User: An arginine sits in a loop beside a strand on my target, a hydrogenase maturation protease from Chloroflexota. How does a 75-residue minibinder engage that site?

Target: MPTISPPILLIGIGNEYCSDDGAGLAVCRALKTKGFPGALVIECECDGTVLMEIWKNAKRVILIDAVSSGARPGAIYRFDVHKEHIPLSFSFQSTHAFGVAEAIGLARVLEQLPPYLIIYAIEGKNFSSGKGLSLEVEKAVQQIVELVMSEVQGAQIPAGATWPQ

Starting binder: MKKYNREEIFEILKKKLREKGVKNVKINPQGFLVFIDKDGNERIGMLISDDMTEEEIIEDFKIFYKFYKSVVKRR

Structure prediction before any mutation:
Amino acid sequence: MPTISPPILLIGIGNEYCSDDGAGLAVCRALKTKGFPGALVIECECDGTVLMEIWKNAKRVILIDAVSSGARPGAIYRFDVHKEHIPLSFSFQSTHAFGVAEAIGLARVLEQLPPYLIIYAIEGKNFSSGKGLSLEVEKAVQQIVELVMSEVQGAQIPAGATWPQ
Amino acid sequence: MKKYNREEIFEILKKKLREKGVKNVKINPQGFLVFIDKDGNERIGMLISDDMTEEEIIEDFKIFYKFYKSVVKRR
Repeated sequence: MPTISPPILLIGIGNEYCSDDGAGLAVCRALKTKGFPGALVIECECDGTVLMEIWKNAKRVILIDAVSSGARPGAIYRFDVHKEHIPLSFSFQSTHAFGVAEAIGLARVLEQLPPYLIIYAIEGKNFSSGKGLSLEVEKAVQQIVELVMSEVQGAQIPAGATWPQ
Repeated sequence: MKKYNREEIFEILKKKLREKGVKNVKINPQGFLVFIDKDGNERIGMLISDDMTEEEIIEDFKIFYKFYKSVVKRR
């Protein structure tokens, strides 16, 4: 019987009423529209305690969130939480009390991080009140959709696969 | 304005990073710039955009180098 990778839990984080803070939700909505088998897609307008409950017992988690780090709008980062520490200059969207960075920090200390945890971060341009994404972030959302689909579908890579150059 | 493709942008960024002493970089299959640290570990940075102008490439170089200093080359 062939080995089947466990499903990926995709969590898009944000607030659609705060402009580019809706980027993670937009990625989720695009994935749901396409029909993305092999992944469970969750929208989260939630604090870090709810986030930790959502990923409790999950084996493979991808988070998608908007950041402010000083990069150009629409820049895309990918962090493997187990291999990297997120730079202090990054400001993830969070609730007033407890957000994504805090949830990761606490889960790391408690040894409760999912064993596979990736963050795709999108540099936002505008986080003020209002619906809709800036043009740069909207393009980045489309790119993240393709990157995430490729990452999930590429879980079984043929022997001898190499980087394209 | 002239726009550059991802391959051209990577070569420009690689050259600029090498001038700053950052020699072990590559691009992964998804288009991310990857730094190789002293222990041989791959440290993924930012996606190299497609279709960028020279001005945008120069701004991205600053961010890639800042990322290298803060994440790869630590005190």

Reply: The binder's third strand pairs with the target's strand at I76, while its second helix reaches that arginine, the target's R72. All structures and outcomes here are computed predictions, not laboratory measurements. Mutations are always in the binder, and the residues they touch are the target's.

User: The first candidate has P to Y at position 29, Q to K at 30 and S to Y at 49. The originals contact W163, L147 and R72, respectively. Does this reduce affinity?

Reply: Yes, predicted affinity drops sharply. The candidate cannot be placed reliably, so contacts offer no explanation.

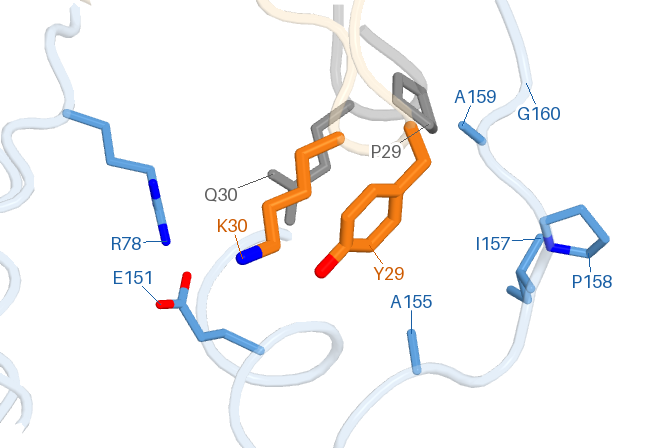
Q to K at 30 and P to Y at 29 near the target's R78 and E151, with old side chains gray, new ones orange and target residues blue. In every panel, a dashed line is a polar contact in that particular model; a bond that most other predictions lack is treated as absent in the text.

User: True or false: Q to L at position 30 alone, replacing the glutamine against L147, weakens binding.

Reply: False, predicted binding strengthens, making this the current lead. L30 rests on R78, whose hydrocarbon stem may suit leucine. Elsewhere, R6 gains contact with W163, N41 with K83, and R43 with E84.

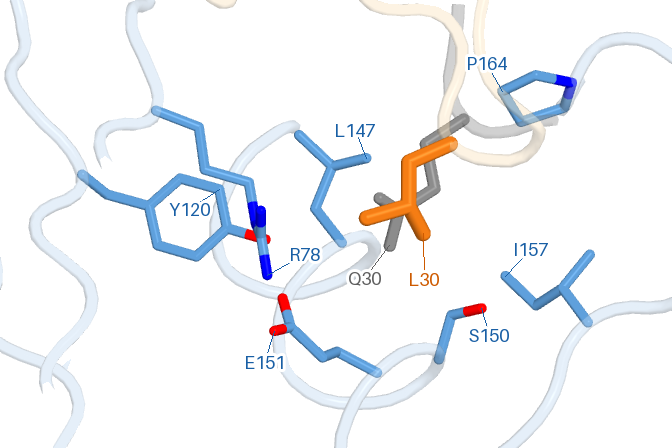
Q to L at 30, with the target's R78 and L147.

User: R43 and D60 form salt bridges with E84 and R72; K66 grazes S69 and S89. With R to M at position 43, D to G at 60 and K to R at 66, would binding strengthen?

Reply: No, it is predicted to weaken. R66 hydrogen-bonds to S69's backbone, but both salt bridges vanish, and losing those polar partners probably costs more.

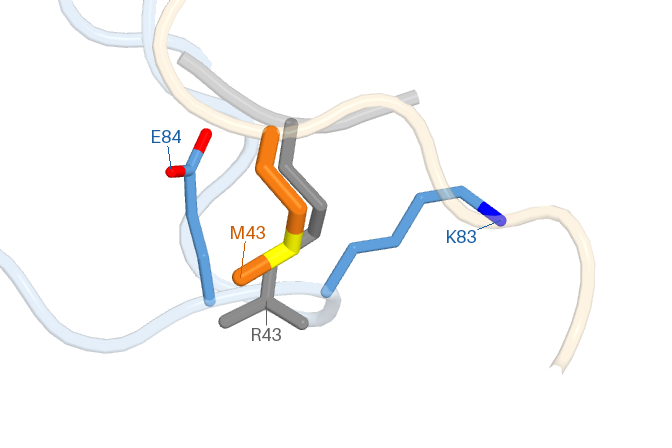
R to M at 43, with the target's K83 and E84.

User: R6 touches W163 and P164, L30 touches R78, and G31 has no steady partner. How does binding shift with R to Y at position 6, L to F at 30 and G to S at 31?

Reply: Far downward, in the prediction. No dependable complex emerges, leaving the cause unclear.

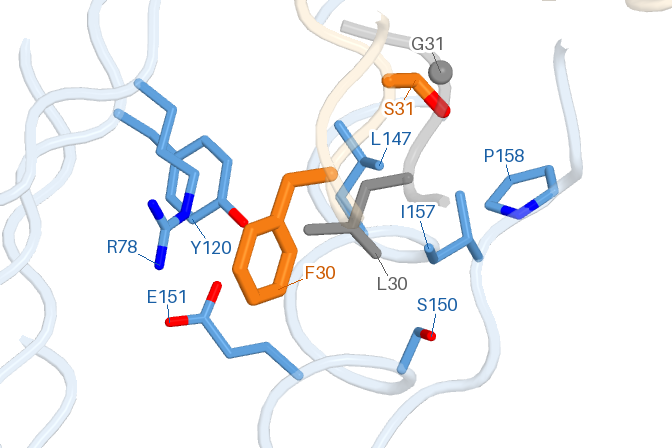
L to F at 30 and G to S at 31, near the target's R78 and L147.

User: What happens with L to Y at position 30, F to Y at 32 and E to R at 42? L30 meets R78, F32 nestles among I76, Y77, R78, Y120 and L147, and E42 skims E84.

Reply: Predicted affinity falls steeply, and the placement is uncertain. F32's largely nonpolar pocket may resent a hydroxyl, though no mutation is isolated.

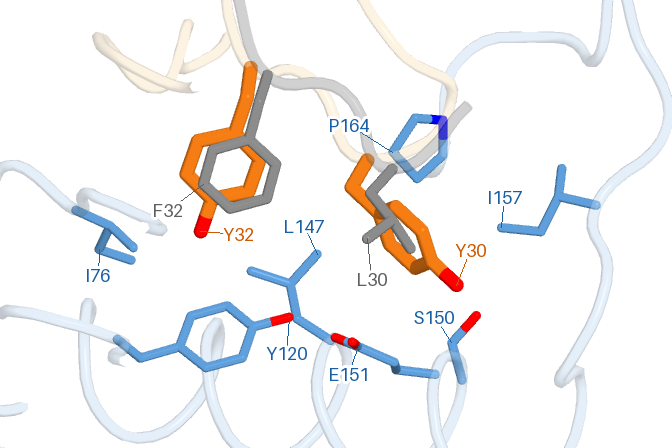
F to Y at 32 and L to Y at 30, overlaid on the earlier pose near the target's Y120 and L147.

User: Are F to D at position 32, L to I at 47 and F to M at 67 likely to strengthen binding? F32 fills that pocket, L47 contacts I76 and L147, and F67 contacts Y77, P87 and F90.

Reply: No, predicted binding is much weaker, with no trustworthy arrangement. Burying aspartate's charge is a plausible culprit.

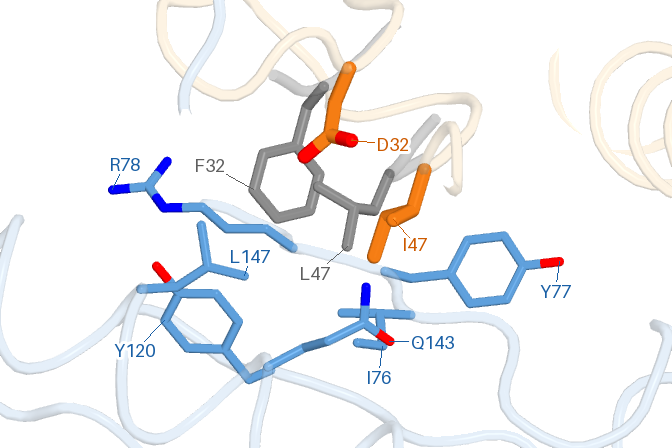
L to I at 47 and F to D at 32, overlaid on the earlier pose near the target's I76 and L147.

User: N41 touches K83, while G45 and L47 pair backbones with R78 and I76. Do N to E at position 41, G to W at 45 and L to Y at 47 reduce affinity?

Reply: No, predicted affinity increases, and this becomes the current lead. E41 forms a salt bridge with K83, W45 lies against R78, and Y47 hydrogen-bonds to Q143, although R6 and L30 lose their packing. The larger rings may help by covering more surface while the backbone pairing survives.

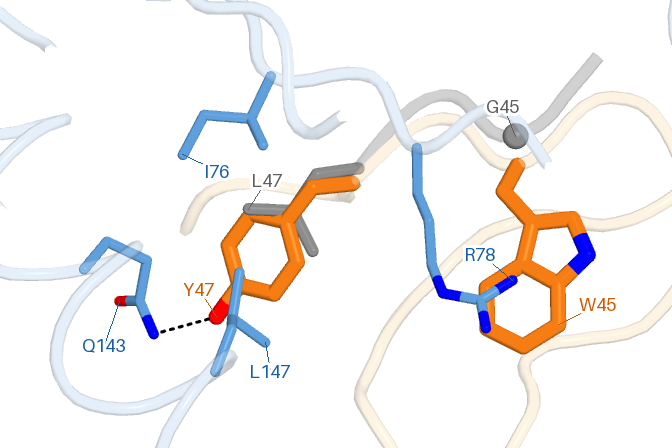
L to Y at 47 and G to W at 45, with the target's I76, R78 and Q143.

User: S49 hydrogen-bonds to R72, M52 leans on it, and I63 touches A71 and Y77. True or false: S to P at position 49, M to L at 52 and I to A at 63 weaken binding.

Reply: False, modelled binding improves, so all three join the current lead. P49 only brushes R72, L52 stays against it, and A63 keeps A71. The binder may settle differently, since D51 gains a salt bridge with K139, E59 reaches R72 and F67 reaches F79.

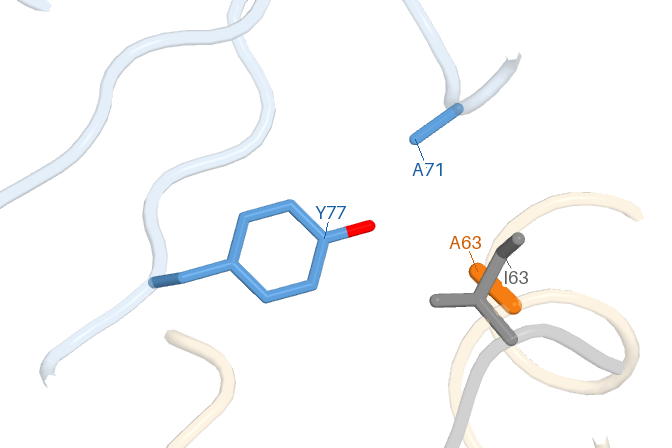
I to A at 63, with the target's A71 and Y77.

User: Given those contacts, would D to E at position 51, L to G at 52 and E to D at 59 strengthen binding?

Reply: No, it is expected to weaken. E51 trades the K139 bridge for a backbone hydrogen bond to R72, which G52 and D59 hardly reach. New contacts, E56 with R72 and K66 with S89, apparently cannot compensate.

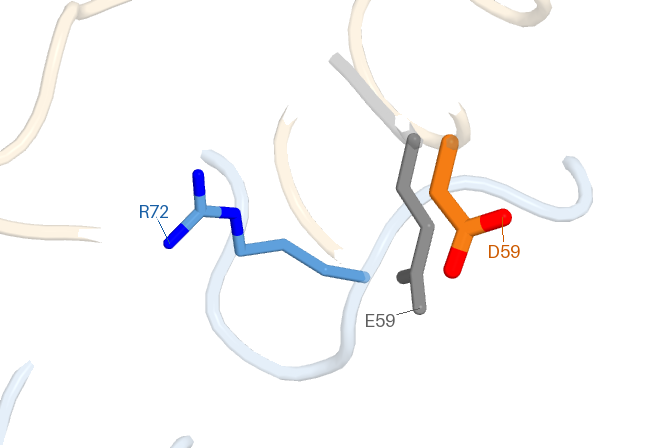
E to D at 59, with the target's R72.

User: R43 has its E84 salt bridge, I44's backbone bonds to E84, and V71 has no steady partner. How does binding shift with R to H at position 43, I to P at 44 and V to Y at 71?

Reply: Upward, by prediction, giving a new current lead. H43 hydrogen-bonds to E84, P44 rests on R78, and Y71 skims K83 and E84. W45 moves from R78's side chain to F79 and E84, hydrogen-bonding to the latter; that repacking may explain the gain.

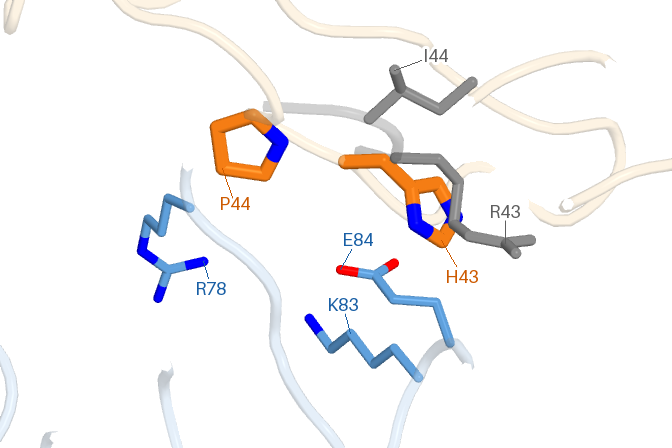
R to H at 43 and I to P at 44, with the target's R78 and E84.

User: S70 grazes P87. What happens with S to T at position 70?

Reply: Predicted affinity holds steady, so the current lead stays. T70 sits against P87 and A63 reaches Y77, apparently adding little.

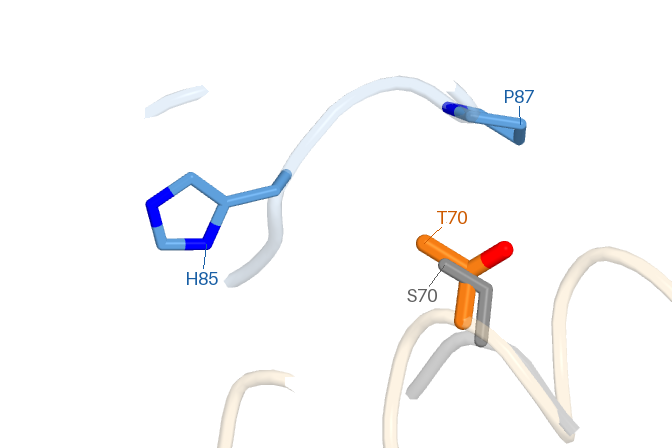
S to T at 70, with the target's H85 and P87.

User: Are E to L at position 54, K to V at 66 and S to T at 70 likely to strengthen binding? E54 lacks a partner, and the others skim S89 and P87.

Reply: No, the prediction is neutral. V66 and T70 both meet P87, perhaps too peripheral to matter, and L54 stays unengaged.

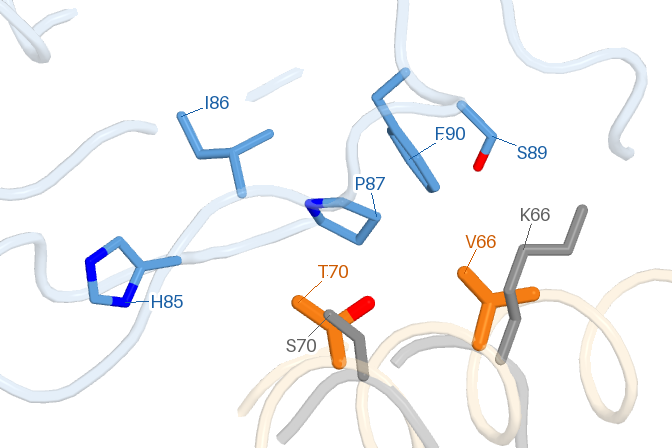
S to T at 70 and K to V at 66, near the target's P87.

User: M46 lies against Y77. Does M to L at position 46 reduce affinity?

Reply: No, computed affinity seems steady. Leucine keeps the contact, suggesting either nonpolar side chain serves.

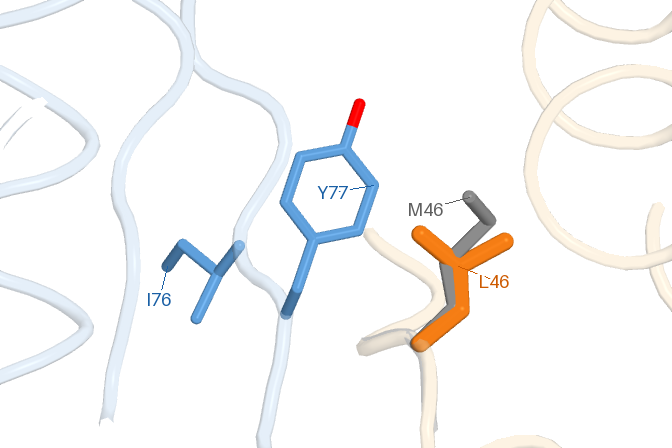
M to L at 46, with the target's I76 and Y77.

User: True or false: E to W at position 56, where glutamate touches R72, weakens binding.

Reply: False, predicted binding barely shifts. W56 covers R72 and P73, but E59 loses its hold on R72, possibly an even trade.

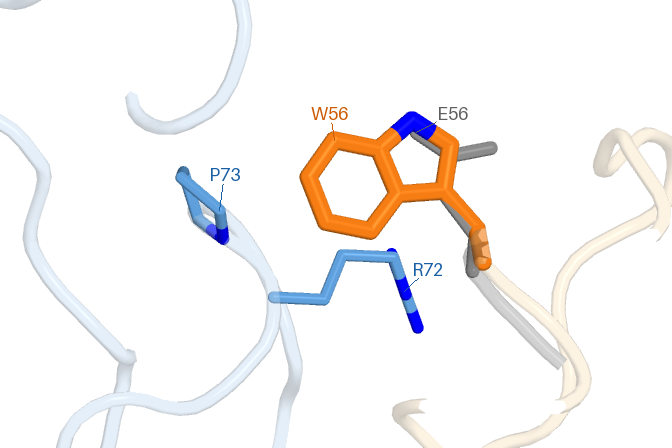
E to W at 56, with the target's R72 and P73.

User: F32 contacts R78, Y120 and L147, E41 bridges to K83, and E42 brushes it. Would F to R at position 32, E to N at 41 and E to Q at 42 strengthen binding?

Reply: No, it is predicted to weaken greatly, with no reliable placement. Arginine beside R78 and L147 probably fits poorly, though the other mutations may contribute.

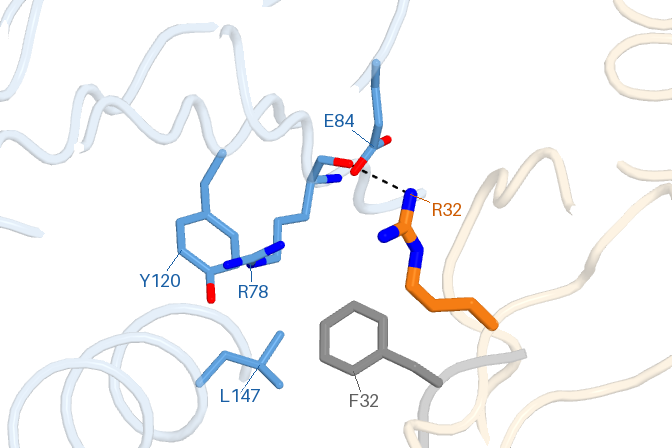
F to R at 32, with the target's R78, Y120 and L147.

User: L30 now touches S150, P44 touches R78, and F67 contacts Y77, F79, P87 and F90. How does binding shift with L to A at position 30, P to W at 44 and F to L at 67?

Reply: Hardly at all, in the prediction. A30 and W44 reach W163, W44 keeps R78, and L67 retains every partner, suggesting that patch needs hydrophobic bulk more than a ring.

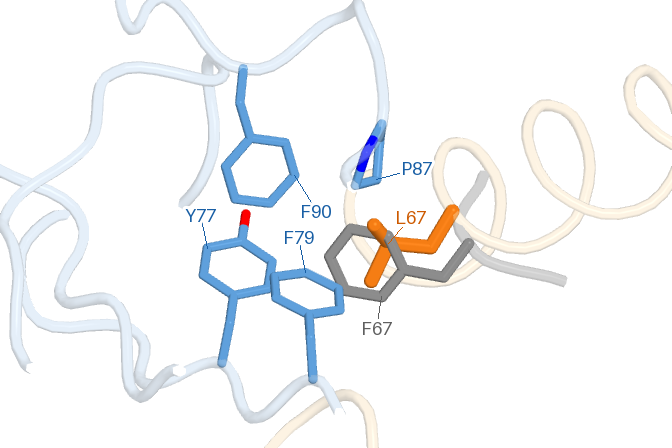
F to L at 67, with the target's Y77, F79, P87 and F90.

User: P44 meets R78, while L52 and D60 hold R72. What happens with P to V at position 44, L to Q at 52 and D to G at 60?

Reply: Predicted affinity falls sharply. V44 and Q52 barely reach their partners, the D60 salt bridge disappears, and E59 loses its hydrogen bond to R72's backbone. Loosening the grip on R72 probably contributes.

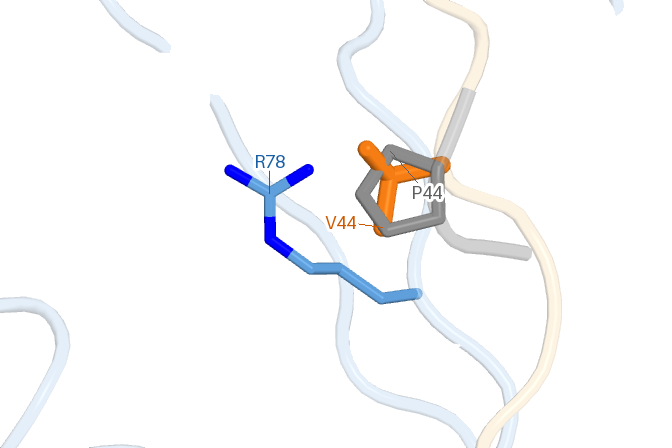
P to V at 44, with the target's R78.

User: E41 bridges to K83; K66 and S70 graze S89 and P87. Are E to A at position 41, K to R at 66 and S to N at 70 likely to strengthen binding?

Reply: No, the prediction is about unchanged. The K83 bridge goes and R66 makes only glancing contact, but N70 and R74 hydrogen-bond to the backbones of H85 and I86, perhaps compensating.

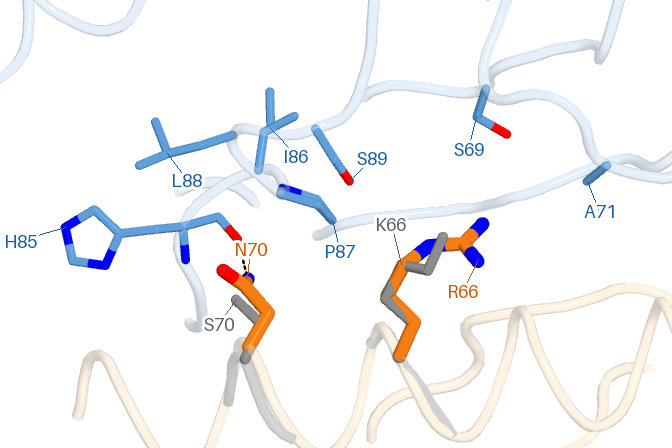
S to N at 70 and K to R at 66, near the target's H85, P87 and S89.

User: Which design is best overall, and what does this target want?

Reply: The current lead, last changed at positions 43, 44 and 71, is predicted to bind far better than the start, with a confidently modelled interface.

Final binder: MKKYNREEIFEILKKKLREKGVKNVKINPLGFLVFIDKDGEEHPWMYIPDDLTEEEIIEDFKAFYKFYKSYVKRR

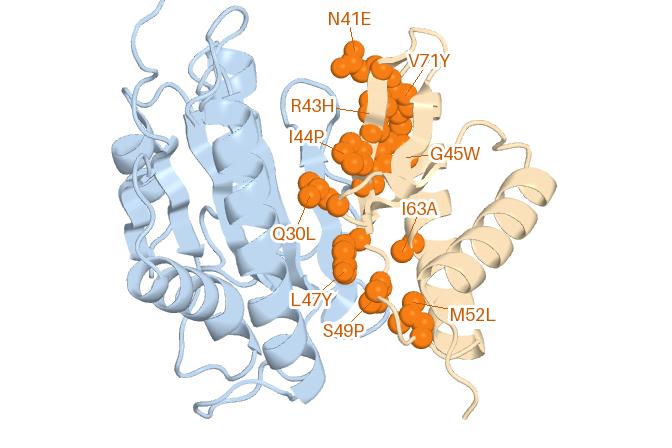
The final complex, with target pale blue, binder pale orange and changed side chains as orange spheres.

The predictions favor a binder strand whose W45 and Y47 pair backbones with the target's R78 and I76, their rings reaching F79, E84, Q143 and L147. They favor phenylalanine at binder position 32, nonpolar side chains at 46 and 67, and a hydrogen-bonding partner for the target's E84 at 43. The binder's L52, E59 and D60 surround the target's R72, and its D51 pairs with the target's K139.

They disfavor polar or charged replacements at binder position 32 and glycine at 52 or 60, although those mutations appear only in combinations. Extra contact at the rim, from positions 56, 66 or 70, brings no clear predicted gain.